# Side-chain swaps in a nanobody designed against a bacterial pRiA4b ORF-3 family protein

The starting design was a 112-residue nanobody (VHH) modelled against a bacterial protein of the plasmid pRiA4b ORF-3 family. All structures and effects on binding described here are computational estimates that have not been tested by experiment.

Target sequence: MSLRDVEPEVWRRIVVRSEMPLRKLSLALERAMGWEGYHLHLFDVAGVLFGEPDEDADYMIHENAAAVKHLLPRVGASLRWDYDFGDGWEHDVVVEAIESAVDGKRYPVCLDGARACPPEDCGGTSGYERLLAALADPNDPEHERLVEWAPDGFDPQVFDLVAANRRLRAR

Starting nanobody: EVQLVESGGGLVQAGGSLRLSCVASGITFSTLFLAWYRQPPGNERDWVATIFDGDPYYADSVKGRFTVSRDNAKNTLYLQMNSLEPEDTATYYCWDYTAYIWGQGTLVTVSS

Folding the sequences together gives this model.
């Protein structure tokens, strides 16, 4: 999974069971990425939308009707996962491998990744760009304010694999 | 060799009807996830209609005018297109999400 339109690239490599319901996949993607789950999401599969349709969204297939194997059936299959319709975070999800489950191993699991998740409500890709610029320059007029605003210990260069897997294990 | 073959396209006047067929060869169509897409001249492919787990879904632009269906015995996906408009002019493709393949397409031209 890779966060779209963000440089340097923010990404995660996760393993999920093919039988995983799509609702659970969304939760796994949030937790692997580091999103806090405050916002709505959808899956875009070549223009076919899956999610939790409201009363005005009858064009969307209810995500409870689908599992990973239905949308991502082979190596190279992909979808877009959108988080927070206000900030507009788009993620590319691509199947790299399909393998037999390992006995005794728990899924989902994160194997690797790069960089921190953008802070919630930072204003999408544009707001995140400005945040990074301000944090990198102690002389920026916004530096002190944005350092205080950012989550405690936020470091955009760091991916914490142990924390990602702790979030994936949480109920 | 695995192929999807669309047919039933042609020239039709606005307000007319066409029925498209997509026949799979070398595989059996997925029971779960089948779709129609269309590519208007000079544009990208757009989603038209889907059968997912036996239920039909439609893009807003075709809702109420198009009907997607399947015949499992004939290994065939159908698109019934009624009340055709010039904006429906496109090459129509079928897609099987399990086989992850496109057909060759069938051209539909709607004249004013």

Residues are numbered sequentially along each chain, without an antibody numbering scheme. Binder Leu32 and Phe33 in CDR1 together covered target Val48, Phe50, His70 and Leu71. In CDR2, Phe52 lay against target Phe50, Ile61, Ala65 and Ala66, and Tyr57 against Ile61. CDR3 reached target Val45 through Tyr97, and Pro73, Arg74, Ala77 and Ser78 through Ala99 and Tyr100. Framework residues Tyr37 and Trp47 met target Ala46 to Val48, while Lys63 formed a salt bridge with target Asp58.

Each design was built from, and compared with, the best one so far, called the incumbent.

## 1. Y58R

The CDR2 swap Y58R was predicted to be beneficial and was carried forward. Binder Tyr58 had only grazed target Tyr59, whereas Arg58 formed a backbone-to-backbone hydrogen bond with target Asp58. Binder Tyr57 also gained contact with target Met60. A positive side chain may suit this acidic loop, but no new salt bridge appeared, so better seating of the backbone is a plausible explanation.

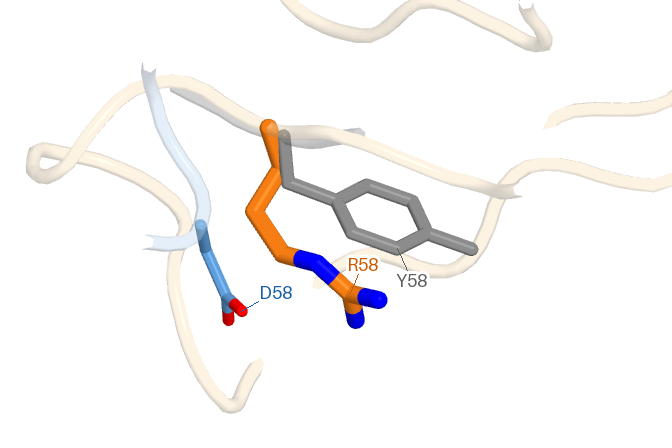
Y58R beside target Asp58, with the old side chain in gray, the new one in orange and target residues in blue. Each close-up shows one of several predicted models, with close polar atoms joined by dashes; the text follows the consensus of the predictions, so the two can differ.

## 2. Y57N

With Y57N, the design scored far below the incumbent. Binder Tyr57 had rested on target Met60 and Ile61, and the asparagine variant could not be placed reliably. A small polar amide is probably a poor substitute for a ring against these nonpolar side chains.

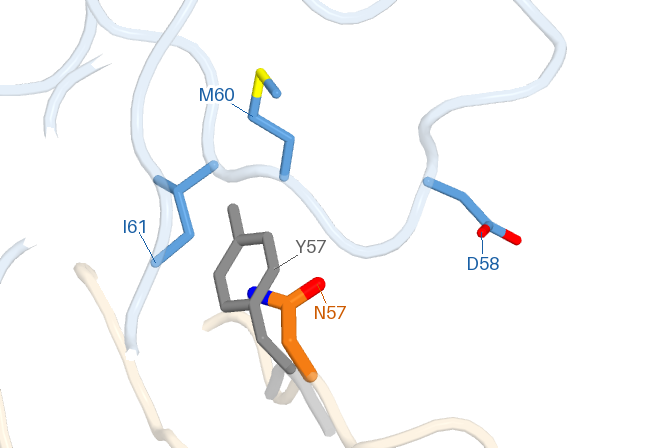
Y57N with target Asp58, Met60 and Ile61.

## 3. F52L

F52L was expected to reduce affinity sharply. In the incumbent, binder Phe52 spanned target Phe50, Ile61, Ala65, Ala66 and His70, of which leucine kept only Ala65 and His70. Binder Tyr57 lost target Met60, and binder Asp60 came close to the like-charged target Asp58. Hydrophobicity alone apparently could not replace the breadth of the ring.

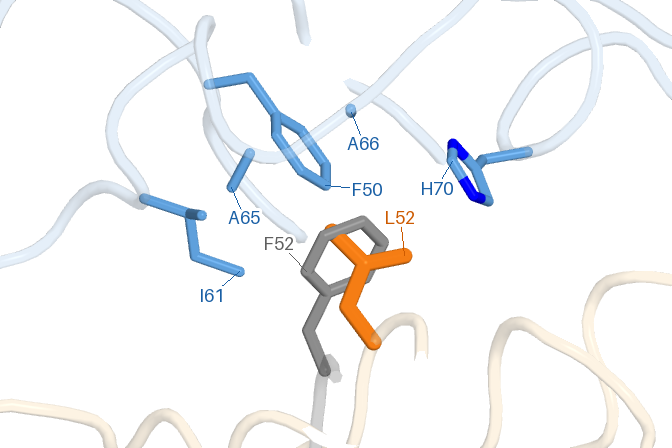
F52L among target Phe50, Ile61, Ala65, Ala66 and His70.

## 4. F33Y and Y57P

Combining F33Y with Y57P ranked far worse, and no dependable binding geometry emerged. Binder Phe33 had lain on target Val48 and Phe50, where an added hydroxyl might be hard to accommodate. Proline at binder position 57 removed the ring that covered target Met60 and Ile61. The loss could not be assigned to either swap alone.

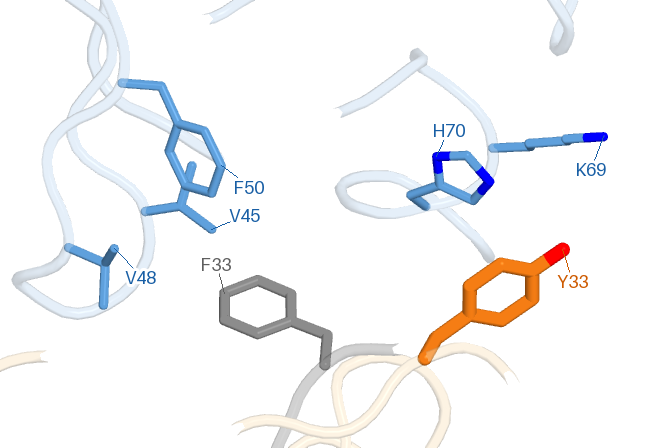
F33Y with target Val45, Val48, Phe50, Lys69 and His70.

## 5. Y57P and Y97N

Together, Y57P and Y97N were predicted to be neutral, and the incumbent was retained. Binder Pro57 made no persistent target contact. In CDR3, Tyr97 had touched target Val45 and hydrogen-bonded to its backbone; Asn97 bonded to the backbone of target His70 instead, while binder Phe33 picked up Val45. A loss and a gain may have cancelled. The result also showed that a ring at position 57 was not indispensable in every context.

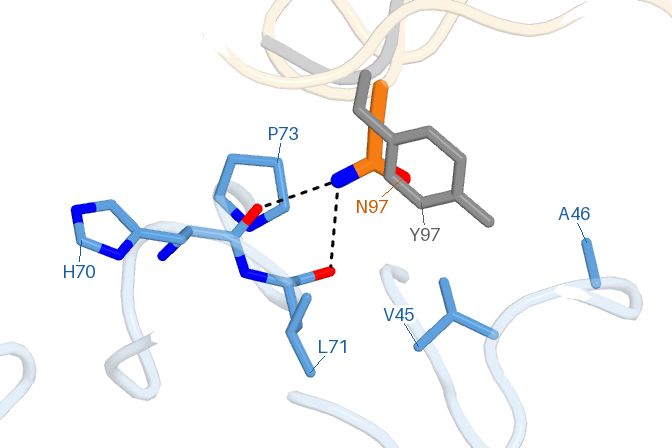
Y97N with target Val45, Ala46, His70, Leu71 and Pro73.

## 6. F52R

The modelled interaction became much weaker with F52R. The contacts of binder Phe52, from target Phe50 to His70, gave way to an uncertain placement of the nanobody. Burying a charge on this largely nonpolar patch would probably be costly.

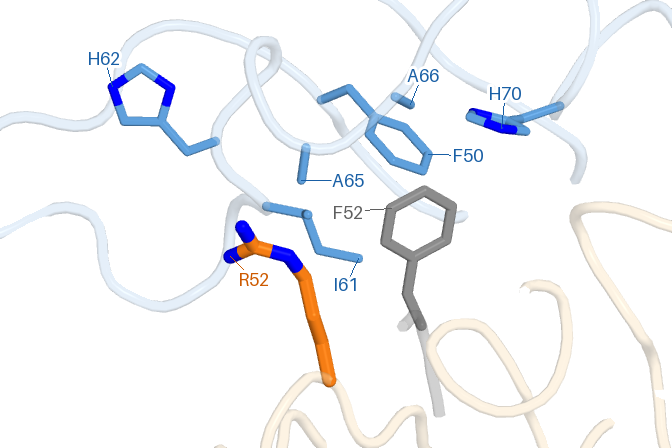
F52R with target Phe50, Ile61, His62, Ala65, Ala66 and His70.

## 7. F52M

F52M was predicted to be strongly deleterious, with no well-defined complex. Methionine is nonpolar and can reach far, but its flexible chain presumably could not reproduce the flat surface that binder Phe52 offered to target Phe50, Ile61 and their neighbours.

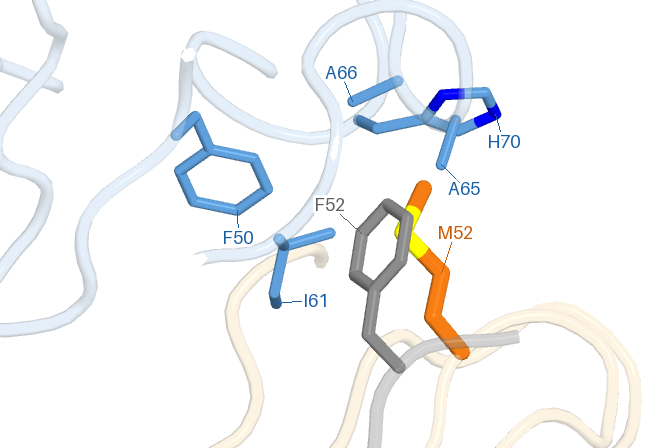
F52M among target Phe50, Ile61, Ala65, Ala66 and His70.

## 8. F52V

The F52V design ranked much worse and likewise lacked a reliable placement. Valine is probably too short to bridge target Phe50 and the region around Ala65 and His70. Taken together, the leucine, arginine, methionine and valine results suggested that binder position 52 needs aromatic size and shape.

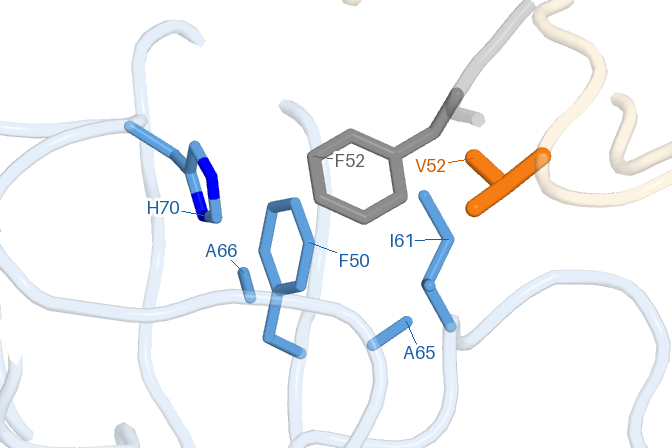
F52V among target Phe50, Ile61, Ala65, Ala66 and His70.

## 9. T50S

T50S, in CDR2, scored well below the incumbent. Binder Thr50 had only brushed target Val48, yet removing its methyl group left the binding mode uncertain. So slight a contact does not explain the loss; the branched side chain may help to shape CDR2.

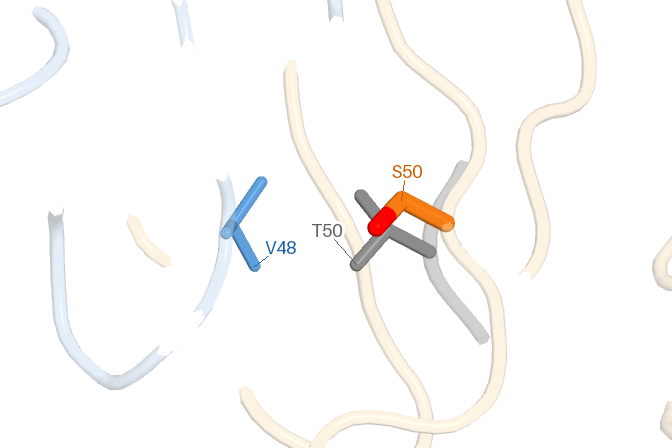
T50S beside target Val48.

## 10. Y97N

On its own, Y97N was expected to enhance affinity, and this design became the incumbent. Binder Asn97 exchanged the tyrosine's contacts with target Val45 for hydrogen bonds to the backbone of both His70 and Leu71. A short amide seems well matched to the exposed backbone of this helical segment. By comparison, Y57P had probably offset this benefit in design 5.

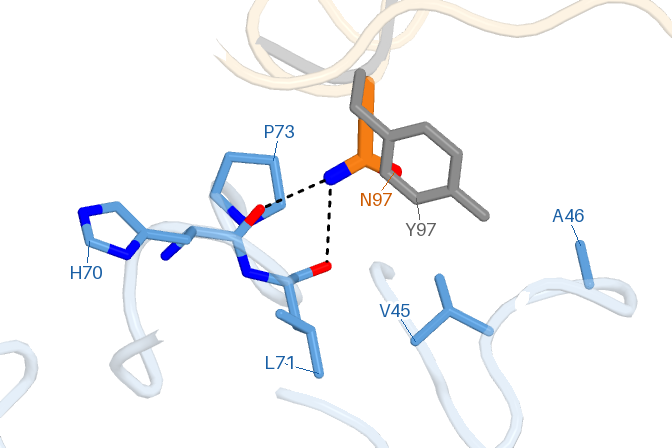
Y97N with target Val45, Ala46, His70, Leu71 and Pro73.

## 11. F33I

F33I greatly weakened the modelled interaction. Binder Phe33 had covered target Val45, Val48 and Phe50, whereas isoleucine only skimmed Phe50, His70 and Leu71. Binder Thr98 gained a backbone hydrogen bond to target Arg74, but Asn97 lost its bond to Leu71. The smaller, branched side chain apparently left the hydrophobic strand surface poorly covered.

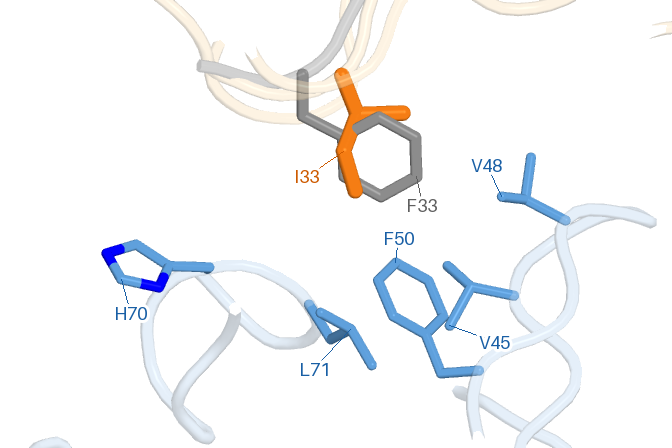
F33I with target Val45, Val48, Phe50, His70 and Leu71.

## 12. T50K

A large drop in predicted affinity followed T50K. Binder Thr50 had sat at the edge of contact with target Val48 and Ile61, and the lysine variant found no trustworthy position on the target. A long, charged side chain may fit poorly between these nonpolar residues.

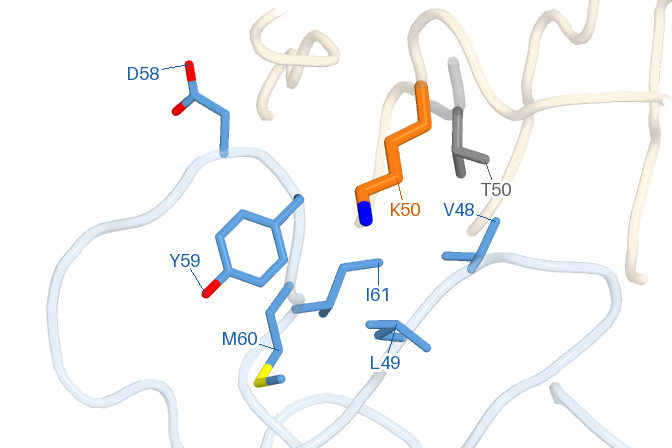
T50K with target Val48, Leu49 and the loop from Asp58 to Ile61.

## 13. T50I and T98V

The pair T50I and T98V ranked far below the incumbent. Binder Ile50 pressed against target Val48, while Val98, like the threonine before it, made only marginal contact around target Pro73. Binder Phe33 gained target Leu71, and Trp47 bonded to the backbone of target Gly47. However, binder Tyr57 lost target Asp58 and Met60, Arg58 lost its backbone bond, and binder Asp60 approached target Asp58. Weakened contact with the acidic loop may have outweighed the gains, although neither swap was tested alone.

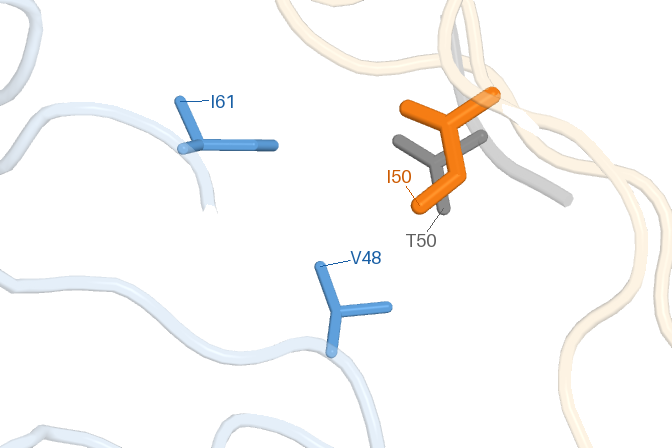
T50I with target Val48 and Ile61.

## 14. T31P and L32T

With T31P and L32T in CDR1, the modelled interaction grew stronger, and both swaps were kept. Binder position 31 had no lasting target contact before or after, and Thr32 lay against target His70 as leucine had. The contacts therefore do not explain the gain. Proline may have stiffened the loop, or threonine may better suit the polar histidine.

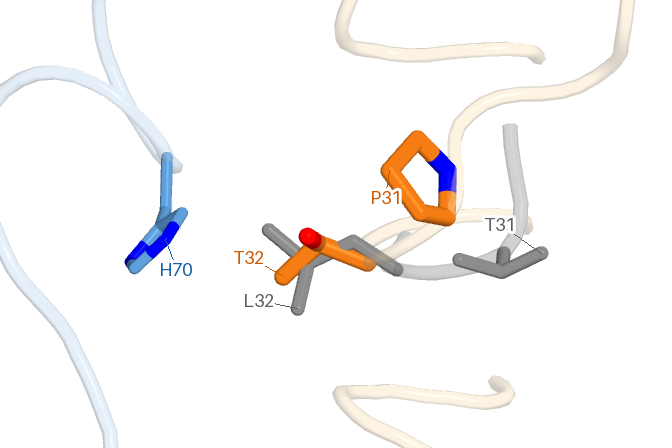
T31P and L32T near target His70.

## 15. P31T and R58Y

Reverting two positions with P31T and R58Y was predicted to be highly deleterious. Binder residue 31 still made no stable target contact. Tyr58 merely grazed target Tyr59, the backbone bond to target Asp58 disappeared, and binder Tyr57 lost Asp58 too. This agreed with design 1, but the paired change left the contribution of Pro31 unresolved.

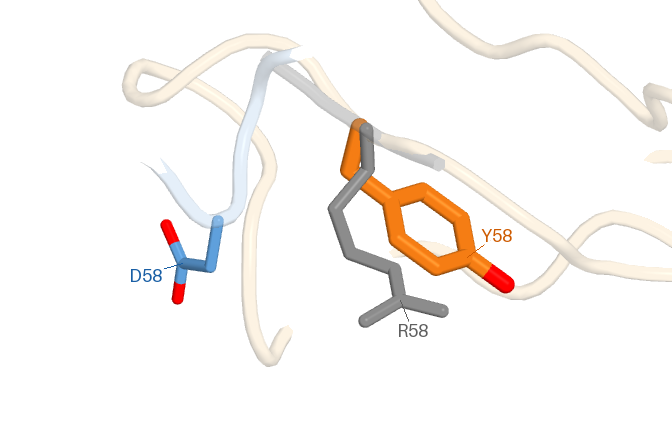
R58Y beside target Asp58.

## The final design and the target's preferences

Design 14 was the best overall. It carried T31P, L32T, Y58R and Y97N, ranked far better than the start and had a confidently predicted interface.

Final nanobody: EVQLVESGGGLVQAGGSLRLSCVASGITFSPTFLAWYRQPPGNERDWVATIFDGDPYRADSVKGRFTVSRDNAKNTLYLQMNSLEPEDTATYYCWDNTAYIWGQGTLVTVSS

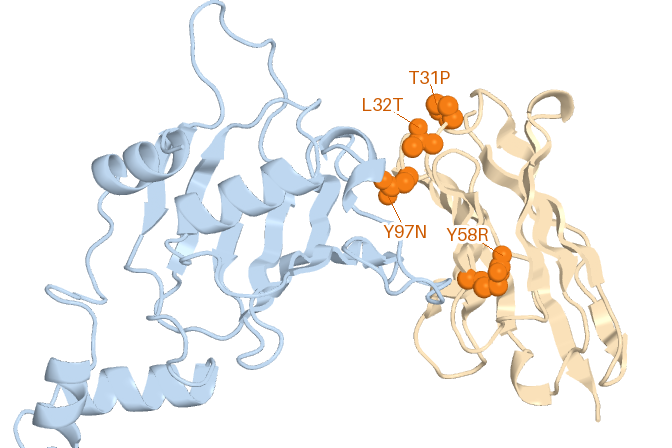
The final complex, with the target in pale blue, the binder in pale orange and side chains that differ from the start as orange spheres.

The predictions favor two phenylalanines on the target's hydrophobic surface: binder Phe33 over Val45, Val48 and Phe50, and binder Phe52 between Phe50, Ile61 and the Ala65 to His70 region. At the target's Asp58 loop, they favor binder Tyr57 for packing and Arg58, which bonded through its backbone. At binder position 97 they favor a short amide that reaches the backbone of target His70 and Leu71. Pro31 and Thr32 are supported as a pair. Binder Tyr37, Trp47, Lys63 and Tyr100 completed the interface but were never varied.

The predictions argue against non-aromatic replacements at binder positions 33 and 52, asparagine at 57, and replacing Thr50, despite its slight contact. They also disfavor changes that loosen CDR2 from the acidic loop or bring binder Asp60 close to target Asp58.